The target is the bacterial small ribosomal subunit protein bS6.

Target sequence: MPIYESIFVCPPDLSTEELEELARKFEKIITQGQGKVISCNKLGRRKLGYEIKGYKEGFMYCLNFNSPPTLIAELEKNYRVTDKVIRHLIVKVDKKKLKEEKATSEESKDEEGKESPTSDV

Starting nanobody, numbered sequentially along the chain: QVQLVESGGGSVQAGGSLRLSCAASGYTDSIIATAWFRQAPGKGDERVAVIYPDFGYTNYADSVKGRFTISQDNAKNTVYLQMNSLKPEDTALYYCASLTRTSPDGTYDNWGQGTQVTVSS

This is the structural model for those sequences.
Amino acid sequence: MPIYESIFVCPPDLSTEELEELARKFEKIITQGQGKVISCNKLGRRKLGYEIKGYKEGFMYCLNFNSPPTLIAELEKNYRVTDKVIRHLIVKVDKKKLKEEKATSEESKDEEGKESPTSDV
Amino acid sequence: QVQLVESGGGSVQAGGSLRLSCAASGYTDSIIATAWFRQAPGKGDERVAVIYPDFGYTNYADSVKGRFTISQDNAKNTVYLQMNSLKPEDTALYYCASLTRTSPDGTYDNWGQGTQVTVSS
């Protein structure tokens, strides 16, 4: 299963209880989608690189997890519909693979990366 | 389009230090994350460090925490990897990669050619 890293940012005026509830919600979405949470790091209140939705700061979390790629759309949707998430990002940690690295494994092709199908040729 | 060029690799004895550079050119304003990957002989690729400048956040693989530091210069066109307390197992071809706003699936979409680091015992 691929490894993903996700950052989400919440308004700086949320309570500790609200922040914990959001983190638990997203962890649950991951586990219910057959993912495994590796870590959930509370990064604290941080300045943003630029203002977002009227905020110059926010509480930031970083989730690291394994999951099927199909979970990512569900997590993305949940970030988008949650008003208390003012910014998010999901990054695939592994190098993009279009074919298996070893002869002993099968892997469905992933023909359409952002880059042209490369190393599989 | 973003082009990445690594430099700073070489040979060093265990316990030594090296600093790698990843110089970006082209549409560098589109970059939202830059990472260093390495490929050791007989092993797959490992993301060793990542920087998210707009989030003010960096992260590291457990194997390099406390020894490696990723940073970005004032112009934001060069990302560095300071490697201290090097071990023979750090021997690898090191690549930088960038994630741009145009990558909707969170996959790194630009890759450098790599620079060799060799650590002798």

Every structure and binding outcome here is a computed prediction, not a measurement.

Problem 1. Do p.Tyr52Phe in the binder's CDR2 and p.Asp109Glu in CDR3 weaken the predicted interaction with the target?

Solution. Yes, greatly, and the starting design remains the reference, the best so far. Tyr52 hydrogen-bonds to target Glu5 and lies against Ile7, Leu89 and Val91, while Asp109 has no steady contact. Losing the hydroxyl is a plausible cause, but the substitutions are not separated and the variant has no reliable pose.

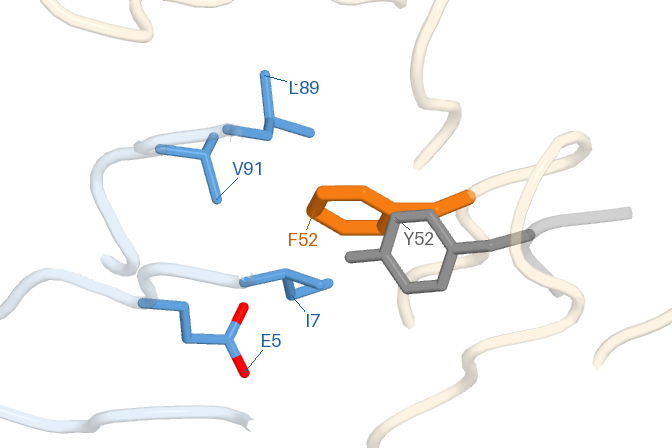
Binder p.Tyr52Phe near target Glu5, Ile7, Leu89 and Val91, with the old side chain gray, the new one orange and target residues blue. Throughout, dashed lines are the polar contacts of just the one model drawn; a bond that most other predictions lack is treated as absent in the text.

Problem 2. Does p.Tyr52His alone weaken or strengthen predicted binding?

Solution. It weakens it sharply, leaving no dependable pose. Histidine can hydrogen-bond, but it is shorter and more polar than tyrosine, so it may struggle to reach target Glu5 while covering the hydrophobic patch alongside.

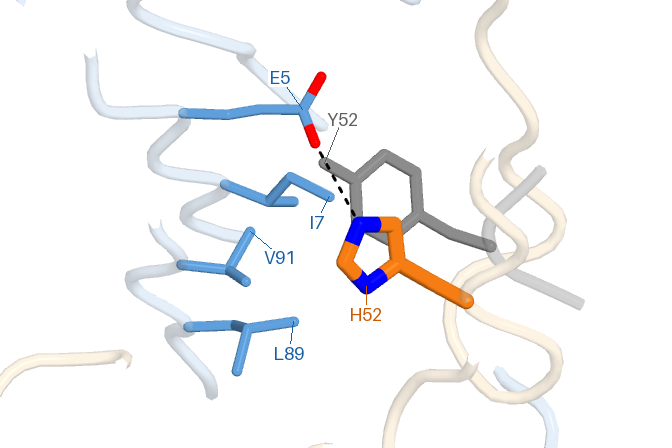
Binder p.Tyr52His beside target Glu5, Ile7, Leu89 and Val91.

Problem 3. With p.Val50Thr and p.Phe55Ser in CDR2, does the modelled binder hold the target as well as before?

Solution. No, far less well. Phe55 nestles among target Ile7, Val9, Met60, Arg87 and Leu89; in the shifted pose, serine keeps only Met60. Position 50 also loses a faint touch on target Glu5. The lost ring probably matters more, though this trial cannot show that.

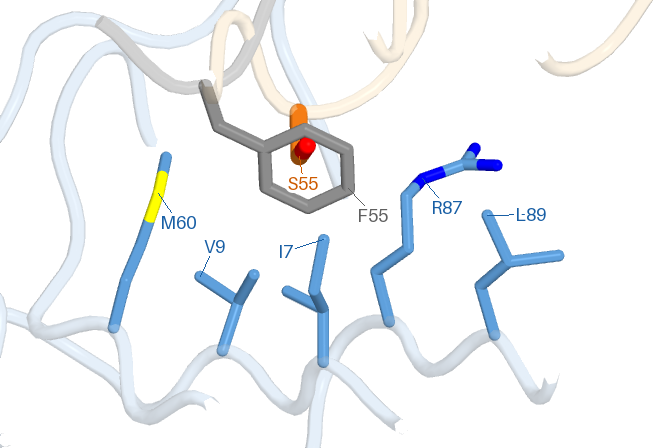
Binder p.Phe55Ser with target Ile7, Val9, Met60, Arg87 and Leu89.

Problem 4. Given p.Phe55Asp alone, would the binder be expected to hold on more firmly?

Solution. No, much less firmly, and no convincing pose emerges. Although target Arg87 offers a positive charge, the site is mostly hydrophobic and probably suits a small carboxylate poorly.

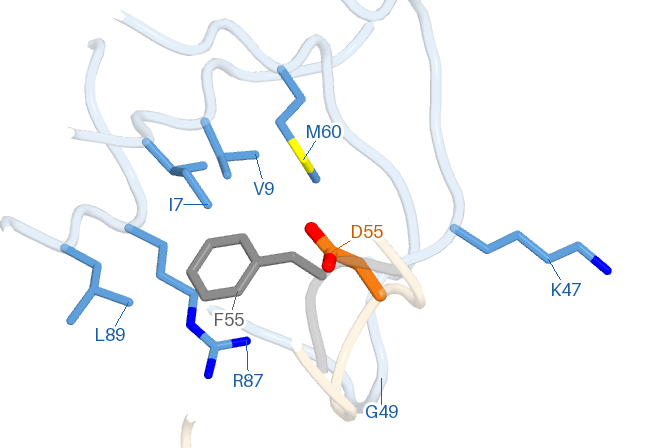
Binder p.Phe55Asp, laid onto the earlier pose, near target Ile7, Val9, Met60, Arg87 and Leu89.

Problem 5. Do p.Gly56Thr in CDR2 and p.Tyr108Gly in CDR3 weaken the modelled interaction?

Solution. Yes, severely, and the variant cannot be placed with confidence. In the reference, Gly56's backbone hydrogen-bonds to target Arg46, and Tyr108 rests on target Val91. Branched threonine may strain the loop, while glycine removes a packing surface; either could be responsible.

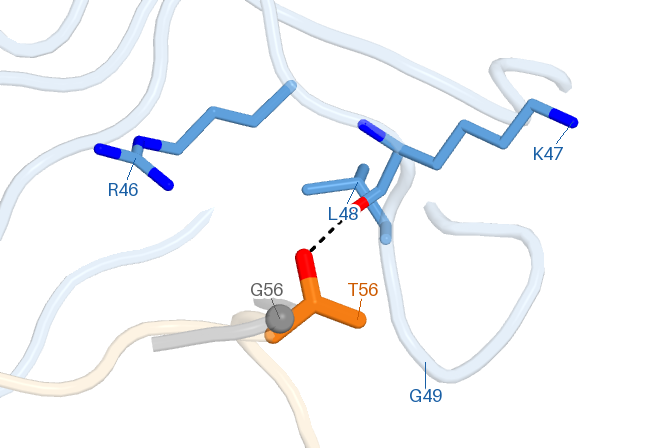
Binder p.Gly56Thr beside target Arg46, Lys47, Leu48 and Gly49.

Problem 6. Does p.Tyr57Glu in CDR2 weaken or strengthen predicted binding?

Solution. It weakens it. Tyr57 covers target Ile7, Leu43 and Cys62. Glutamate keeps Leu43, reaches Met60 and forms a salt bridge with Arg46, but the pose moves, costing Gly56 its bond to target Arg46 and Ile32 its contact with target Leu89. The new charge pair apparently cannot replace the ring.

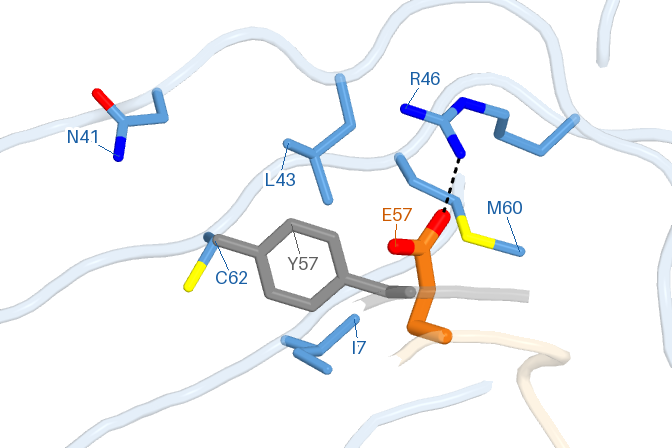
Binder p.Tyr57Glu among target Ile7, Leu43, Arg46, Met60 and Cys62.

Problem 7. With p.Tyr52Gly in CDR2 and p.Gly106Leu in CDR3, is the binder predicted to hold on as well as before?

Solution. No, far less well, with no trustworthy pose. Gly106 makes a backbone hydrogen bond with target Lys92, which leucine could in principle keep. Stripping away Tyr52's side chain may suffice to explain the loss, so leucine cannot be judged here.

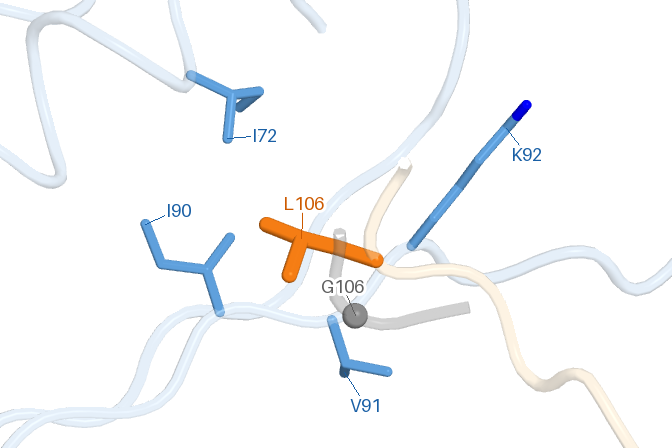
Binder p.Gly106Leu near target Ile72, Ile90, Val91 and Lys92.

Problem 8. Would p.Phe55Met in CDR2 with p.Asp105Gln in CDR3 give a firmer predicted hold?

Solution. No, a looser one. Methionine retains target Ile7, Arg87 and Leu89 but not Val9 or Met60, and binder Asp54 loses its salt bridge with Arg87 as the pose shifts. Gln105 only grazes target Ile72 and Ile90, where aspartate had no steady contact. A flexible hydrophobic chain seems only a partial replacement for Phe55, though the substitutions are not separated.

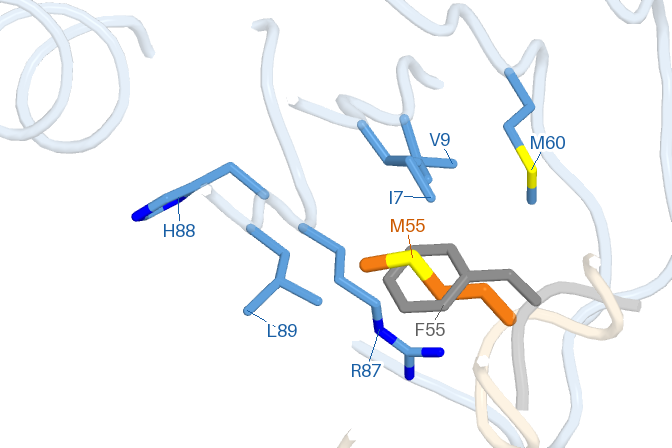
Binder p.Phe55Met with target Ile7, Val9, Met60, Arg87 and Leu89.

Problem 9. Do p.Tyr52Val in CDR2 and p.Tyr108His in CDR3 weaken the predicted interaction?

Solution. Yes, they do. Val52 reaches only target Leu89, and His108 merely brushes target Val91 and Lys92. In the altered pose, binder Tyr57 hydrogen-bonds to target Glu5. That may partly replace Tyr52's bond and explain why this loss is milder than in the earlier trials at position 52.

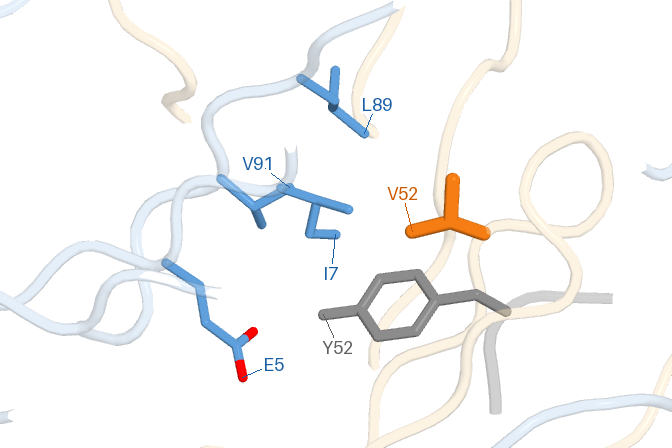
Binder p.Tyr52Val beside target Glu5, Ile7, Leu89 and Val91.

Problem 10. Does p.Tyr57Phe in CDR2 weaken or strengthen modelled binding?

Solution. It strengthens it, and this variant becomes the reference. The pose adjusts, but the ring still lies against target Ile7, Leu43 and Cys62. That nonpolar surface appears not to need a hydroxyl, although the contacts do not explain the gain.

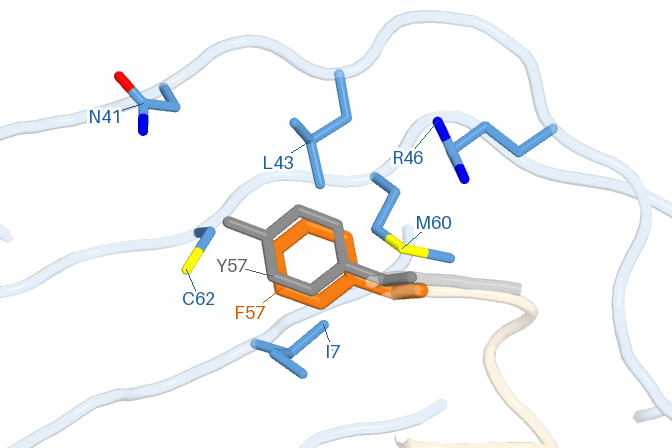
Binder p.Tyr57Phe near target Ile7, Leu43, Met60 and Cys62.

Problem 11. Is the p.Asp105Phe variant, changed in CDR3, expected to hold on as well as the new reference?

Solution. No, it holds on less well. Phenylalanine meets Ile72 and Ala73 on a target helix, where aspartate had no lasting partner. The added contacts do not account for the loss; the accompanying shift in pose may offset them.

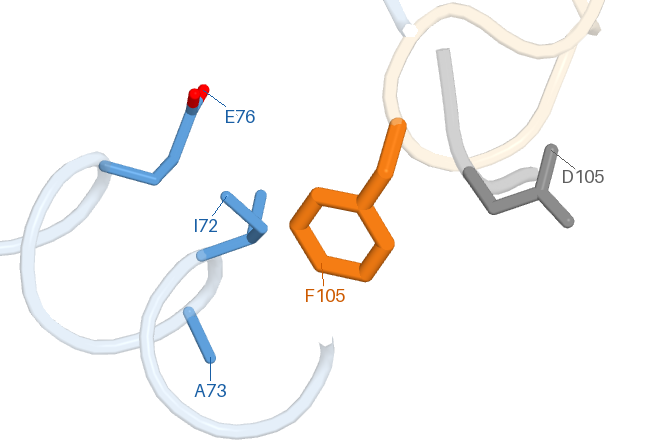
Binder p.Asp105Phe near target Ile72, Ala73 and Glu76, with the old binder laid onto the new pose.

Problem 12. Given p.Asn59His in CDR2, would the modelled binder grip more firmly?

Solution. No, much less firmly. Both asparagine and histidine hydrogen-bond to target Glu5, so the contacts leave this unexplained. The pose changes, perhaps because the bulkier ring is hard to accommodate.

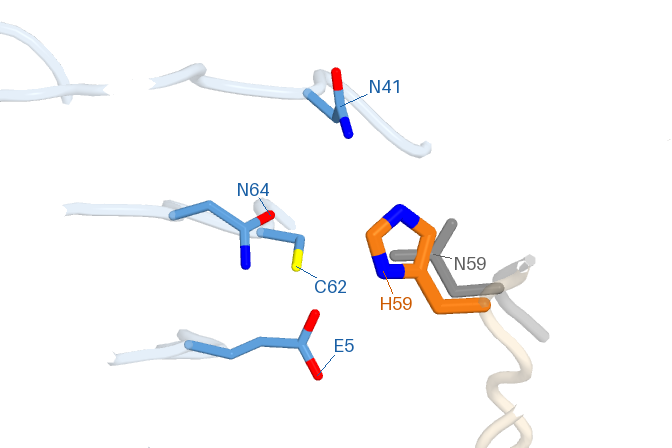
Binder p.Asn59His with target Glu5, Asn41, Cys62 and Asn64.

Problem 13. Do p.Asp54Glu in CDR2 and p.Thr107Glu in CDR3 weaken the predicted interaction?

Solution. No, it tightens, and both substitutions enter the reference. Thr107 only skims target Lys92, whereas Glu107 forms a salt bridge with it and also lies against Lys96. Glu54 keeps the backbone bond to target Gly49 and the contact with Tyr50, but loses aspartate's bonds to Arg87. In the shifted pose, framework Asp45 pairs with target Lys95. An acid beside lysines is an appealing explanation, but neither substitution is tested alone.

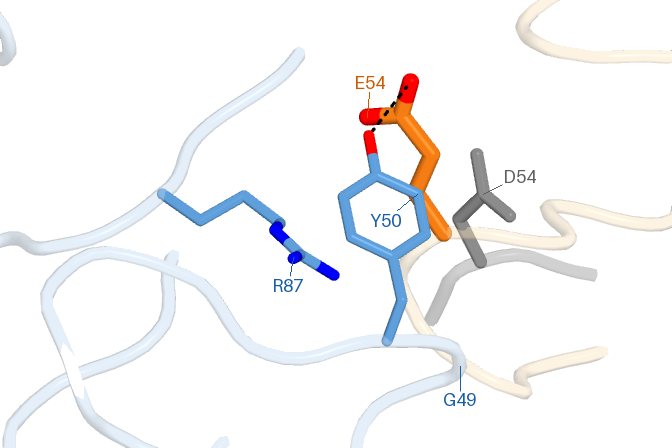
Binder p.Asp54Glu beside target Gly49, Tyr50 and Arg87.

Problem 14. Does p.Arg101Leu in CDR3 weaken or strengthen predicted binding?

Solution. It weakens it. Neither side chain touches the target steadily, yet the pose moves, parting binder Ile32 from target Leu89, Phe55 from His88, and Phe57 from Met60. Arg101 may act indirectly, by supporting the loop's shape.

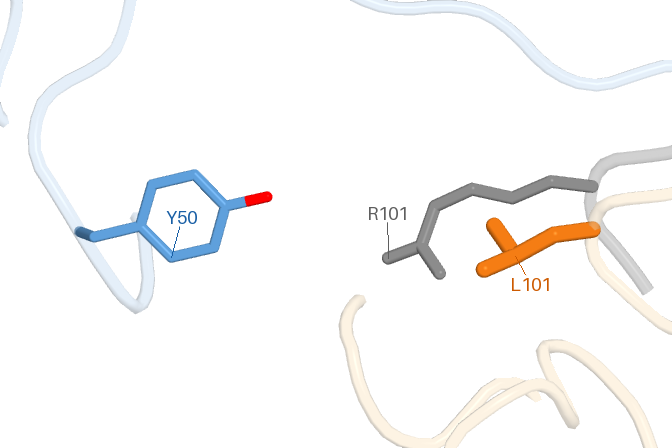
Binder p.Arg101Leu, with target Tyr50 drawn.

Problem 15. With p.Pro53Arg and p.Phe57Tyr in CDR2, does the modelled binder hold on as well as before?

Solution. No, far less well. Arg53 lacks proline's light touch on target Gly49, and Tyr57 misses target Met60. As the pose shifts, binder Glu54 loses its backbone bond to target Gly49, and Leu99 leaves target Leu89. Proline may keep CDR2 shaped for that bond, but this trial does not separate the substitutions.

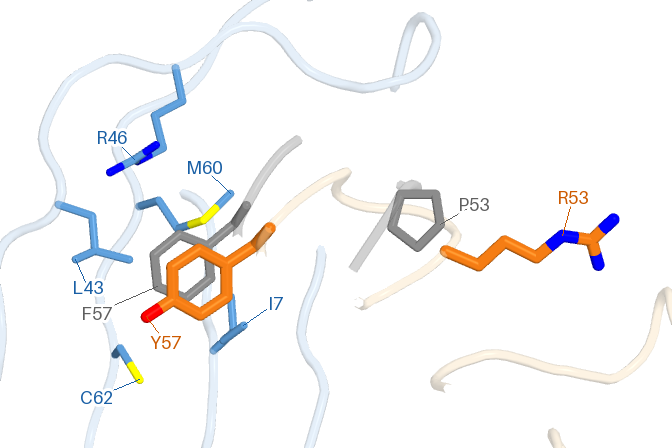
Binder p.Phe57Tyr, made with p.Pro53Arg, near target Ile7, Leu43, Met60 and Cys62.

Problem 16. Would p.Ile32Leu in CDR1 with p.Gly106Tyr in CDR3 give a firmer predicted hold?

Solution. Yes, a firmer one, and both are carried forward. Leu32 contacts target Leu89 as isoleucine does. Tyr106 keeps the backbone bond to target Lys92, settles against Ile72, Glu76 and Ile90, and hydrogen-bonds to Glu76, while the pose shifts and binder Asp45 loses its salt bridge with Lys95. A ring with a polar tip suits this mixed surface, making tyrosine the likelier contributor, though it is not tested alone.

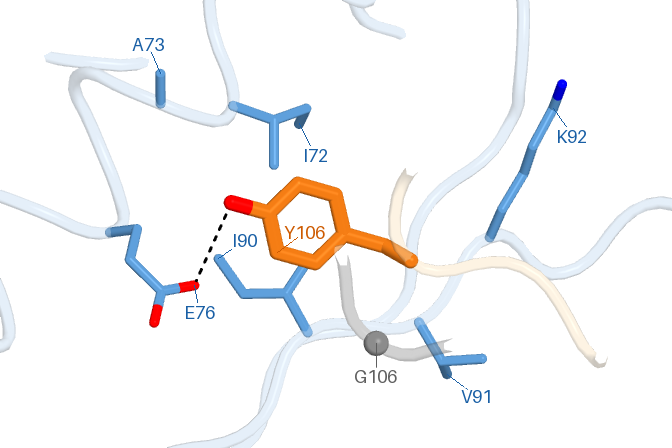
Binder p.Gly106Tyr among target Ile72, Glu76, Ile90 and Lys92.

Problem 17. Does p.Phe57Tyr alone weaken this reference's predicted interaction?

Solution. No, it is essentially unaffected, and Phe57 stays. Both rings contact target Ile7, Leu43, Met60 and Cys62. The adjusted pose restores binder Asp45's salt bridge and adds a backbone bond between Glu54 and target Tyr50, without net benefit. Phenylalanine's earlier advantage thus seems to depend on context, and p.Pro53Arg becomes the likelier cause of the loss in trial 15.

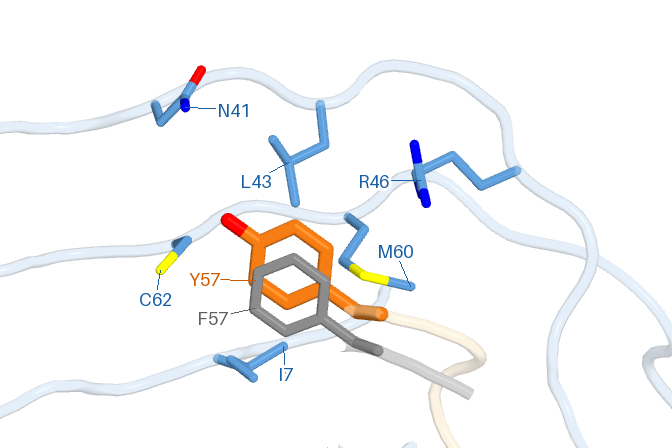
Binder p.Phe57Tyr beside target Ile7, Leu43, Met60 and Cys62.

The best design overall comes from trial 16 and carries p.Ile32Leu, p.Asp54Glu, p.Tyr57Phe, p.Gly106Tyr and p.Thr107Glu. It is predicted to bind far better than the starting design, with a confidently modelled interface.

Final sequence: QVQLVESGGGSVQAGGSLRLSCAASGYTDSILATAWFRQAPGKGDERVAVIYPEFGFTNYADSVKGRFTISQDNAKNTVYLQMNSLKPEDTALYYCASLTRTSPDYEYDNWGQGTQVTVSS

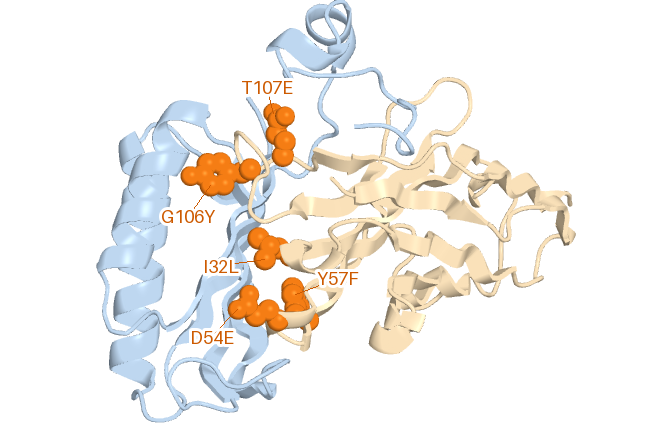
The whole final complex, with the target pale blue, the binder pale orange and side chains that differ from the start as orange spheres.

The predictions favor a binder whose CDR2 lays aromatic rings across the target's hydrophobic strands: tyrosine at 52, also bonding to target Glu5, phenylalanine at 55, and phenylalanine or, depending on context, tyrosine at 57. They support keeping Asn59 beside target Glu5, Arg101 despite its lack of steady contact, and, less certainly, Pro53, Gly56 and Tyr108. Framework Arg47 also pairs with target Glu5, while Phe37 and Trp111 meet Lys95, though none of these is varied.

Around this core, the favored design places a tyrosine at 106 against target Ile72, Glu76 and Ile90, and acids opposite basic residues: in the final model, Glu107 pairs with target Lys92 and Lys96, and Glu54 with Arg87. Each of these substitutions is tested only in a pair. The predictions argue against replacing the core rings with small or charged side chains, enlarging Asn59 to histidine, or adding a ring at 105 merely because it can reach the target.